The target is a phage regulatory CII family protein from Ruegeria.

Target: MRRGQEFANLVHGLLVTDERGRTAEIANSMGLSYDALYARLRNRVVFSPEEIRSLIAVLPDARIASWLLLGTGFFAAERGALDQPDLDARESLRHSVIRMIVDASEAAAQVEIALSDGRIDHREAAQIQKDILAAERAIATLKAHVKEFETQKS

Binder at the start, which serves as the current lead: SRLLEEFYALKRRMLRNVERIAELIVRAADGEDRPPAVAEAERLLDEASRDVRRLERSVRRAARR

This is the structural model for those sequences.
């Protein structure tokens, strides 16, 4: 596979259900023309680091950050206050717990399905990797929120 | 098989840790034993992070076969 193709495929897949409307909106927010962003989604042009930072800012899907960190000693976490500025720390924490339960349950189901025959093919491994990233994201988000909660005066 | 048993054991541990963390976080948010609950939740979150990385490595090894 060509250099940059996996990342381009990831981002393109996140936009697949609203290709024209959402893609154009995101391009505009990044300061790119529609055609310039689409060239990157097709991997005709590789995303630059600055473009990746801009993309994360306007498409705040933690799966992008998690993919970049996969196989490293780091994992991504969301900033709770930035996502829901009108929620207090207690409500933000409760929301994160619910998301963690949902994401962990989905990951467990996918792992169980893939293990049904005791072998994992490449398609199953890719799906399980996505579910593992979701679980990792949920754990990291809770760690960040617990730290914010800990620093607040009780 | 041994592979299946390994994955099921790891899956059960991950789910148990998530449920326990959820309980501790709810208790801390309600103000009950807040400092101990936060400290224990942090320990379990670190353990969960290590388990997720182990699961990822196991999946990569299994996919190579």
């Amino acid at each position: 596979m060509r250099r940059g193709q996996e990342f381009a495929n990831l981002v393109h897949g996140l936009l697949v259900t609203d290709e024209r409307g959402r893609t154009a909106e995101i391009a505009n927010s990044m300061g790119l023309s529609y055609d310039a962003l689409y060239a990157r989604l097709r991997n005709r042009v590789v995303f630059s680091p600055e473009e990746i930072r801009s993309l994360i800012a306007v498409l705040p899907d933690a799966r992008i950050a998690s993919w970049l960190l996969l196989g490293t000693g780091f994992f991504a976490a969301e900033r709770g206050a930035l996502d829901q500025p009108d929620l207090d720390a207690r409500e933000s924490l409760r929301h994160s717990v619910i998301r963690m339960i949902v994401d962990a349950s989905e990951a467990a189901a996918q792992v169980e399905i893939a293990l049904s025959d005791g072998r994992i093919d490449h398609r199953e491994a890719a799906q399980i990797q996505k579910d593992i990233l979701a679980a990792e994201r949920a754990i990291a988000t809770l760690k960040a929120h617990v730290k914010e909660f800990e620093t607040q005066k009780s | 098989s041994r592979l299946l048993e390994e994955f099921y054991a790891l899956k059960r541990r991950m789910l148990r840790n998530v449920e326990r963390i959820a309980e501790l976080i709810v208790r801390a948010a309600d103000g009950e034993d807040r400092p101990p609950a936060v400290a224990e939740a942090e320990r379990l979150l670190d353990e969960a992070s290590r388990d997720v990385r182990r699961l990822e490595r196991s999946v990569r090894r299994a996919a190579r076969r």

Every structure and every verdict on binding below is computed, a prediction resting on how a modelled interface scores, and none of it is measured.

Do p.Ala22Met and p.Leu45Phe together leave the target bound more firmly than the current lead does? No, less firmly, the model predicts, so neither mutation is kept. In the lead, Ala22 on helix 1 lightly touches the target's Val97 and Ile101, while Leu45 on helix 2 packs against its Leu142 and Lys143. The variant has no reliable predicted placement, so its new contacts can't be read. Both new side chains are larger, and one or both may not fit.

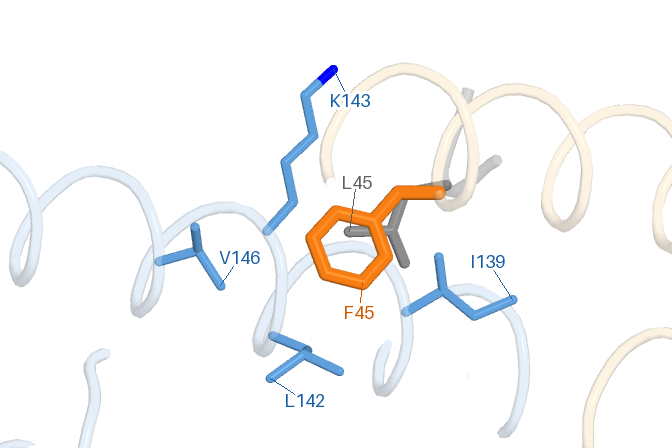
Close-up of p.Leu45Phe, old side chain gray and new one orange, with the target's Ile139, Leu142, Lys143 and Val146 in blue. The close-ups each come from a single predicted structure, whose polar contacts are dashed; the description keeps to bonds found in a majority of the models.

Do p.Ala28Gly, p.Glu56Asp and p.Ala62Gly help or hurt? They hurt badly, by prediction, and the current lead stands. Ala28 on helix 1 brushes the target's Phe149. On helix 2, Glu56 lies against Ile132 and Ala62 grazes Ile120. The model finds no dependable pose for the triple variant. Glycine loosens helices, which may matter at position 28, but the three changes can't be separated.

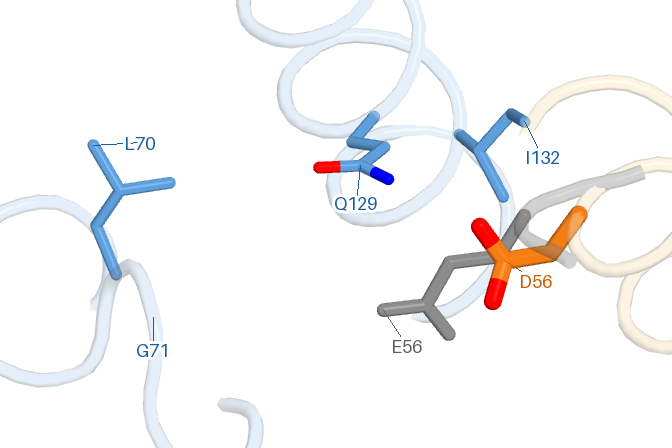
Close-up of p.Glu56Asp with the target's Leu70, Gly71, Gln129 and Ile132.

Do p.Phe7Ile and p.Ile25Glu leave the binder binding the target better or worse than the current lead? Worse, according to the prediction, and both are dropped. The two residues sit on helix 1: Phe7 packs on the target's Leu115, and Ile25 nestles against Leu93, Val97 and Val146. No trustworthy pose shows what replaces those contacts. Glu25 would put a charge among greasy target residues, a likely part of the cost.

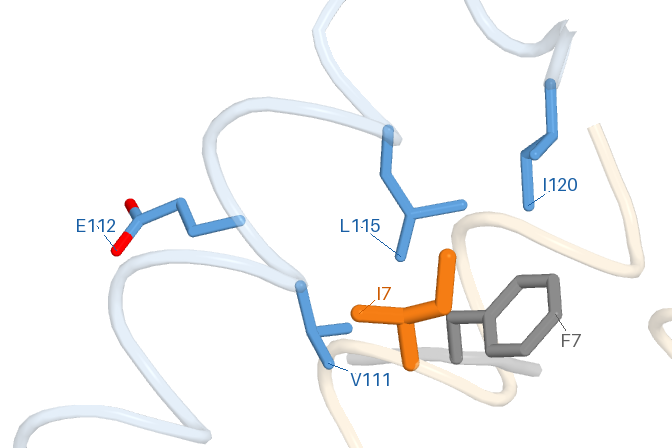
Close-up of p.Phe7Ile, the variant laid onto the earlier design's pose, with the target's Val111, Glu112, Leu115 and Ile120.

Is the target held more firmly once p.Arg34Ala and p.Leu45Glu are made? No, far less firmly, the model expects, and the lead is unchanged. At the start of helix 2, Arg34's side chain hydrogen-bonds to the backbone of the target's Phe149 and packs on Phe149 and Ser154. Further along, Leu45 covers Leu142 and Lys143. The variant's own pose is too uncertain to read. Alanine can't make Arg34's side-chain hydrogen bond, which probably contributes.

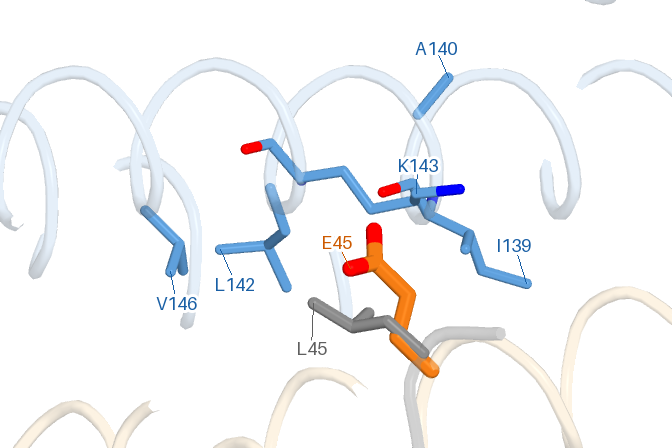
Close-up of p.Leu45Glu, the variant laid onto the earlier design's pose, with the target's Ile139, Ala140, Leu142, Lys143 and Val146.

Does the pair p.Leu55Phe and p.Ala63Thr help or hurt? It hurts, by prediction, and goes no further. Leu55 on helix 2 packs on the target's Ile132. Ala63, in the loop after that helix, lightly touches Ile120, His122 and Ala125. The modelled variant can't be placed with confidence. Phenylalanine is bulkier than leucine and may crowd its site, though threonine could share the blame.

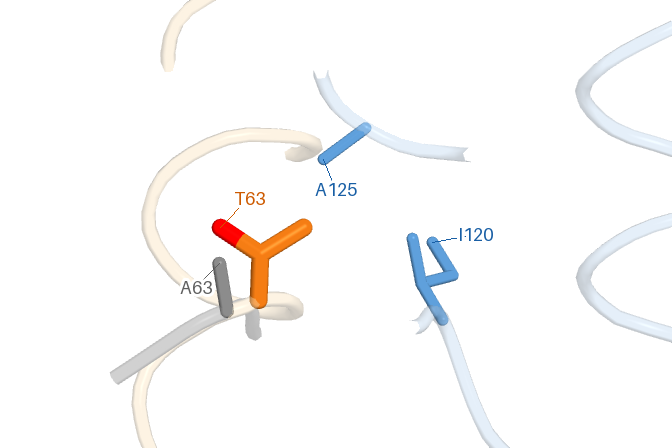
Close-up of p.Ala63Thr with the target's Ile120 and Ala125.

With p.Ala28Pro and p.Glu56Lys, is predicted binding better or worse than the current lead's? Worse, so the lead stays as it is. Ala28 makes only a light contact with the target's Phe149 from helix 1, and Glu56 rests on Ile132 from helix 2. What the new residues touch remains unclear. Proline tends to disrupt helices, so it may disturb helix 1 here.

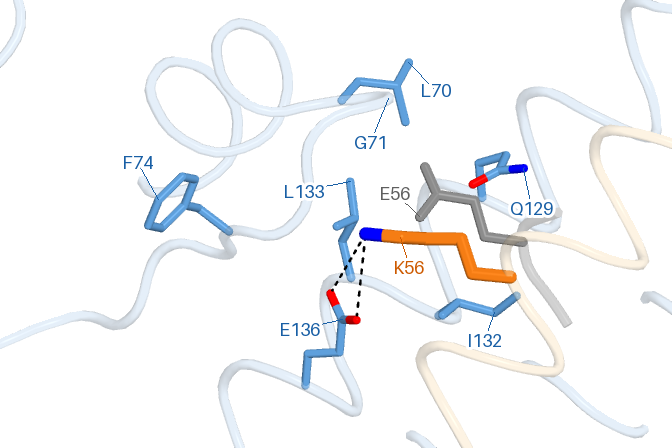
Close-up of p.Glu56Lys with the target's Leu70, Gly71, Phe74, Gln129, Ile132, Leu133 and Glu136.

Would p.Leu4Ile, p.Phe7Trp and p.Leu45Lys grip the target more firmly than the current lead? No, far less firmly, the prediction says, and none is carried forward. Leu4 and Phe7 on helix 1 both pack on the target's Leu115, while Leu45 on helix 2 packs on Leu142 and Lys143. No reliable pose emerges. Lysine swaps a greasy side chain for a charged one beside Leu142, a plausible penalty among three changes.

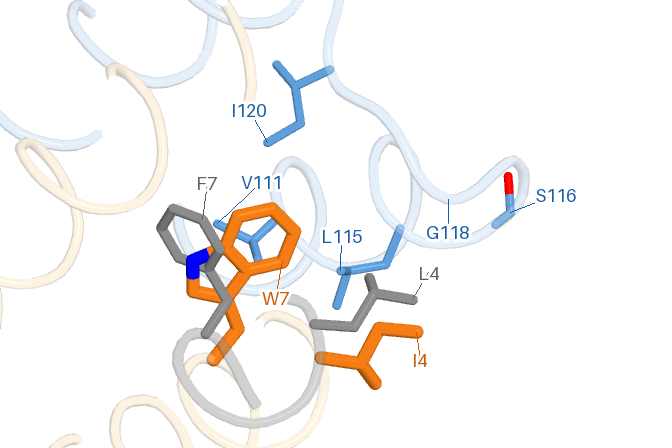
Close-up of p.Phe7Trp and p.Leu4Ile with the target's Val111, Leu115, Ser116, Gly118 and Ile120.

Do p.Ala29Gln and p.Leu45Phe help or hurt? They hurt badly, the model predicts, leaving the lead in place. Near the end of helix 1, Ala29 packs on the target's Arg90 and hydrogen-bonds to it through its own backbone. Leu45 again supplies the contact with Leu142 and Lys143. The variant's placement is unreliable, and the old contacts alone don't explain so large a drop.

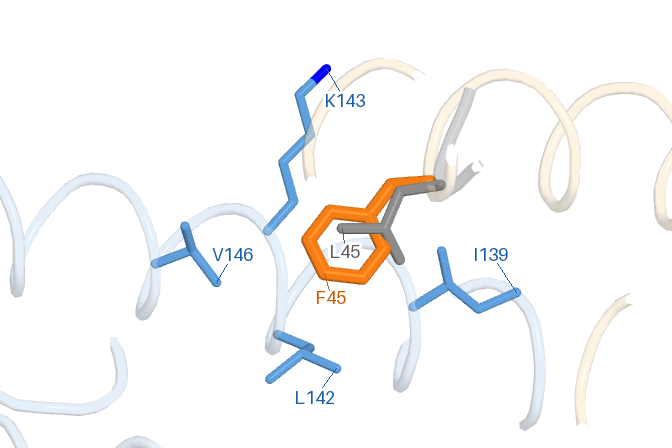
Close-up of p.Leu45Phe with the target's Ile139, Leu142, Lys143 and Val146.

Do p.Glu56Lys, p.Val59Ala and p.Ala62Val leave the binder gripping the target better or worse than the current lead? Worse, by prediction, and all three are set aside. These are helix 2 positions: Glu56 packs on the target's Ile132, Val59 on Ala125 and Ile128, and Ala62 just reaches Ile120. The new contacts can't be modelled with confidence. Alanine offers less greasy surface than valine at position 59, which may be one cause.

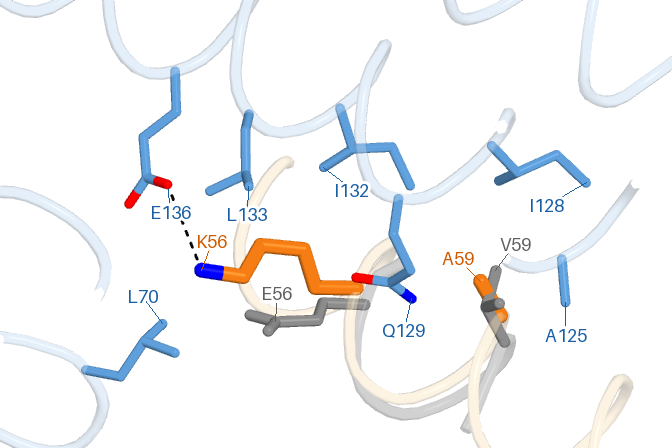
Close-up of p.Glu56Lys and p.Val59Ala with the target's Leu70, Ala125, Ile128, Gln129, Ile132, Leu133 and Glu136.

Does adding p.Leu4Tyr and p.Ala29Arg hold the target more firmly than the current lead? No, less firmly, the model suggests, so the lead doesn't change. Both positions are on helix 1. Leu4 packs on the target's Leu115, and Ala29 meets Arg90 through packing and a backbone hydrogen bond. The pose of the variant is doubtful. Arg29 would bring a second positive charge near Arg90, and repulsion may play a part.

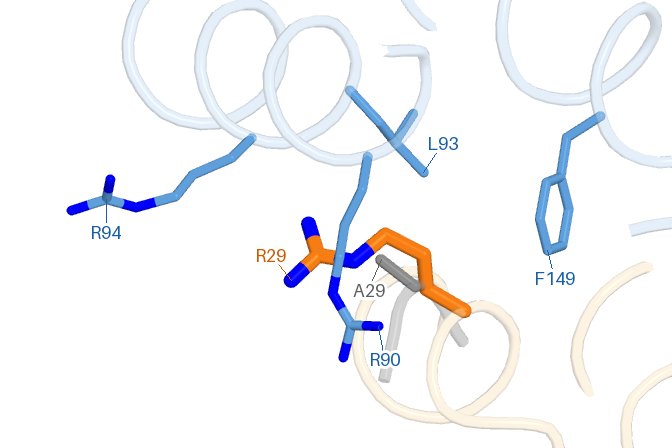
Close-up of p.Ala29Arg with the target's Arg90, Leu93, Arg94 and Phe149.

Do p.Ile25Phe and p.Asp30Phe help or hurt? They hurt badly, in the model's estimate, and neither is retained. Toward the end of helix 1, Ile25 fills in against the target's Leu93, Val97 and Val146, and Asp30 forms salt bridges with Arg90 and Arg94. Nothing firm can be said of the new contacts. Uncharged phenylalanine can't form those salt bridges, a probable factor.

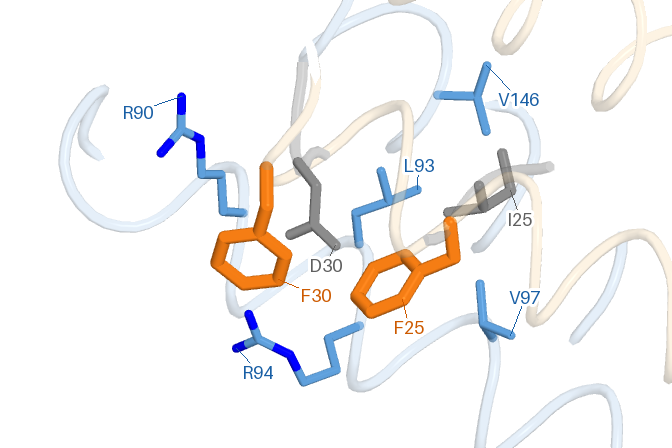
Close-up of p.Ile25Phe and p.Asp30Phe with the target's Arg90, Leu93, Arg94, Val97 and Val146.

Do p.Ile25Leu, p.Asp30Arg and p.Glu56Ile leave binding better or worse than the current lead's? Worse, as predicted, and the lead survives intact. The mutations affect Ile25's packing on the target's Leu93, Val97 and Val146, Asp30's salt bridges with Arg90 and Arg94, and Glu56's contact with Ile132. The variant has no dependable pose. Arg30 would set like charges together where opposites had paired, which likely hurts.

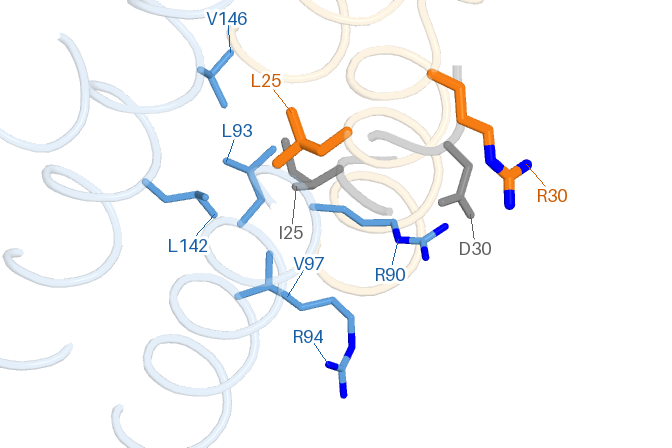
Close-up of p.Ile25Leu and p.Asp30Arg with the target's Arg90, Leu93, Arg94, Val97, Leu142 and Val146.

Is the target bound more firmly with p.Phe7His and p.Arg60Glu? Yes, far more firmly, the model predicts, and the pair becomes the current lead. On helix 1, Phe7 packs only on the target's Leu115. His7 keeps that contact, adds Ala108, Val111 and Glu112, and its side chain hydrogen-bonds to the backbone of Ala108. Residue 60 on helix 2 has no steady target contact before or after. The contacts therefore point to His7, whose polar ring can both pack and hydrogen-bond, but no variant isolates it.

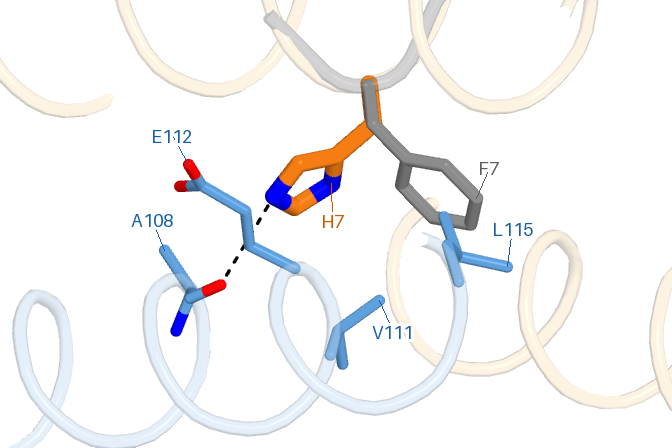
Close-up of p.Phe7His, the old binder laid onto the new pose, with the target's Ala108, Val111, Glu112 and Leu115.

Do p.Leu3Phe, p.Leu4Ala and p.Ala29Asp help or hurt? They hurt badly, by prediction, and the lead with His7 and Glu60 remains. All three lie on helix 1. Leu3 lightly touches the target's Leu115, Leu4 lightly touches Glu112, Leu115 and Ser116, and Ala29's backbone hydrogen-bonds to Arg90. The new pose is unreliable. Leu4Ala removes greasy surface, which may cost something, but the contacts don't account for the size of the fall.

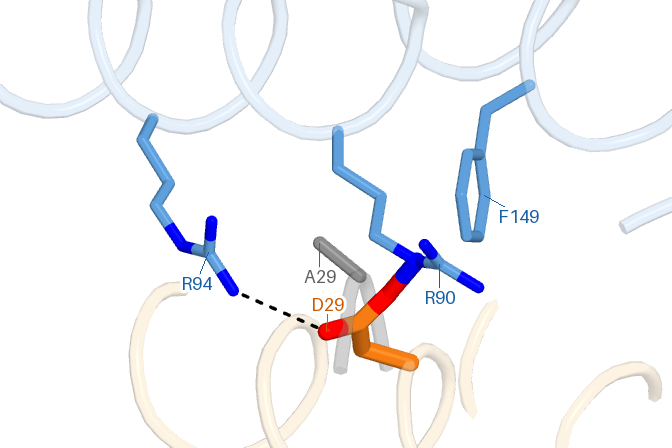
Close-up of p.Ala29Asp with the target's Arg90, Arg94 and Phe149.

Do p.Val18His, p.Leu55Met and p.Ala63Val bring better or worse binding than the current lead? Better, the model predicts, and all three join the lead. On helix 1, His18 keeps Val18's packing on the target's Met100 but loses Ile101. On helix 2, Met55 keeps Ala107 and Ala108 and trades Ile132 for Val111. Val63, in the loop, touches Ile120, His122 and Ala125 lightly. Elsewhere, Tyr8 gains a hydrogen bond to Glu112 and Ser49 one to Lys143, though a few packing contacts vanish. Methionine's flexible, greasy chain may suit position 55, but the credit stays shared.

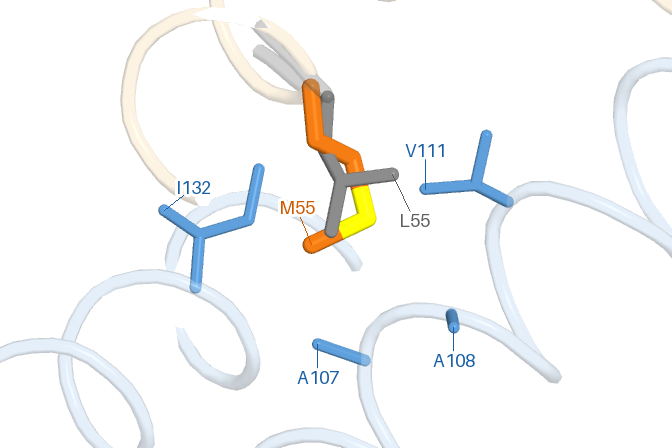
Close-up of p.Leu55Met with the target's Ala107, Ala108, Val111 and Ile132.

Do p.Met14Phe, p.Arg34Ile and p.Val63Trp strengthen the hold on the target? No, they make it far weaker, the prediction says, and the lead is kept. Phe14 on helix 1 packs on the target's Ala104 and Ala108, and Trp63 in the loop packs on Ile120, His122 and Ala125 while hydrogen-bonding to Ile120's backbone. Against those gains, Ile34 on helix 2 still packs on Phe149 but loses Arg34's hydrogen bonds to the backbone of Phe149 and Gln152. Greasy isoleucine can't replace them, a likely cost. Ser49's bond to Lys143 and some of Met55's packing also go.

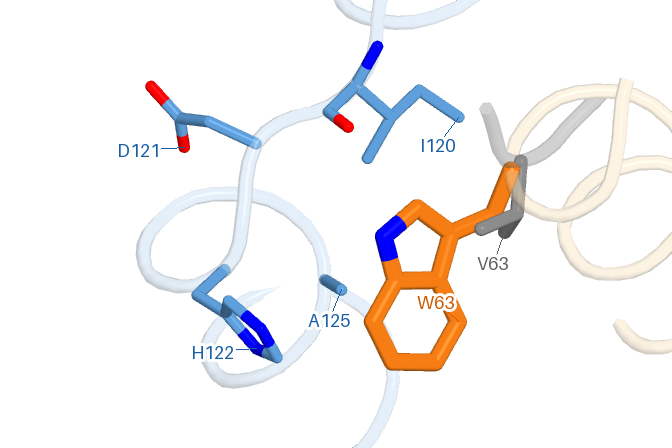
Close-up of p.Val63Trp with the target's Ile120, Asp121, His122 and Ala125.

Do p.Val52Gly and p.Met55Phe help or hurt? They hurt badly, the model predicts, and the lead holds. On helix 2, Val52 packs on the target's Ala135 and Glu136, and Met55 on Ala107, Ala108 and Val111. The variant can't be placed reliably. Glycine has no side chain to pack at position 52, which probably matters, and Phe55 may add to the loss.

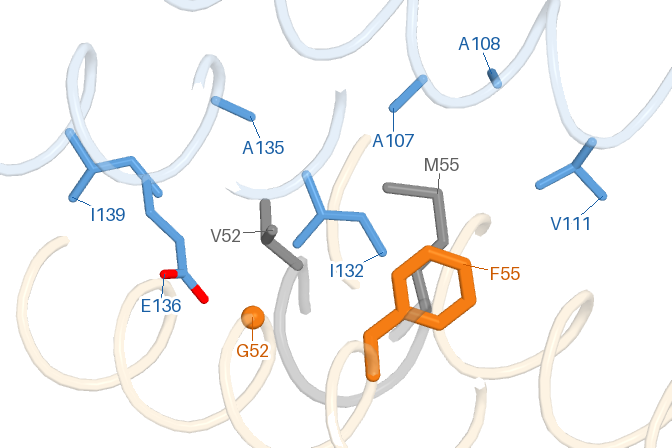
Close-up of p.Met55Phe and p.Val52Gly with the target's Ala107, Ala108, Val111, Ile132, Ala135, Glu136 and Ile139.

Do p.Ala29Val, p.Ser49Asp and p.Ala62Gly leave the target better or worse bound than the current lead does? Neither; predicted binding looks about equal, and the mutations aren't carried forward. Val29 on helix 1 still packs on the target's Arg90. On helix 2, Asp49 exchanges Ser49's hydrogen bond to Lys143 for a salt bridge, and Gly62 keeps the backbone hydrogen bond with Ile120 but loses the packing. Val52 also lets go of Ala135. Small gains and losses may simply cancel.

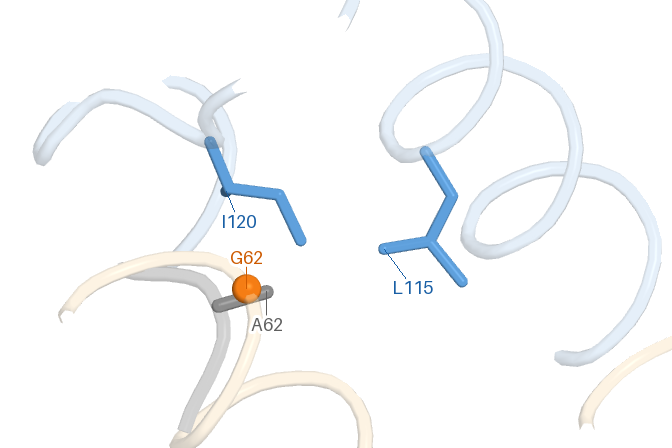
Close-up of p.Ala62Gly with the target's Leu115 and Ile120.

The overall best is thus the lead carrying p.Phe7His, p.Val18His, p.Leu55Met, p.Arg60Glu and p.Ala63Val, predicted to bind far better than the starting binder.

Final binder: SRLLEEHYALKRRMLRNHERIAELIVRAADGEDRPPAVAEAERLLDEASRDVRRMERSVERAVRR

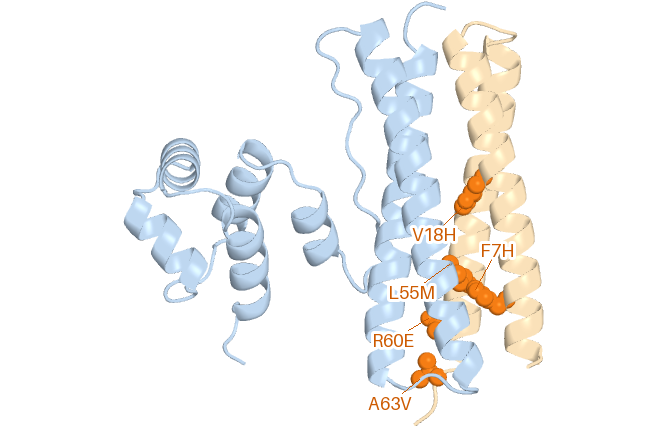
The whole final complex, target pale blue and binder pale orange, with the side chains that differ from the start as orange spheres.

What does this target want from a binder? On helix 1, the predictions favor a side chain at position 7 that packs and hydrogen-bonds, as His7 does beside the target's Ala108 and Leu115; isoleucine and tryptophan there appear only in losing combinations. Ile25 belongs against Leu93 and Val97, and Asp30 is best left negative near Arg90 and Arg94. Position 29 accepts valine, while glutamine, arginine and aspartate all come with losses.

On helix 2, the predictions favor keeping Arg34 for its hydrogen bonds to the target's backbone, Leu45 against Leu142, and a polar or negative residue at position 49 facing Lys143. Position 55 seems to prefer flexible methionine to phenylalanine, and Val52 and Val59 are worth keeping as greasy contacts.

Avoid charge at positions 25 and 45, a positive or greasy residue at 30, and glycine or proline at 28. Most of these warnings come from mutations made together, so they're leads to test singly, not settled rules.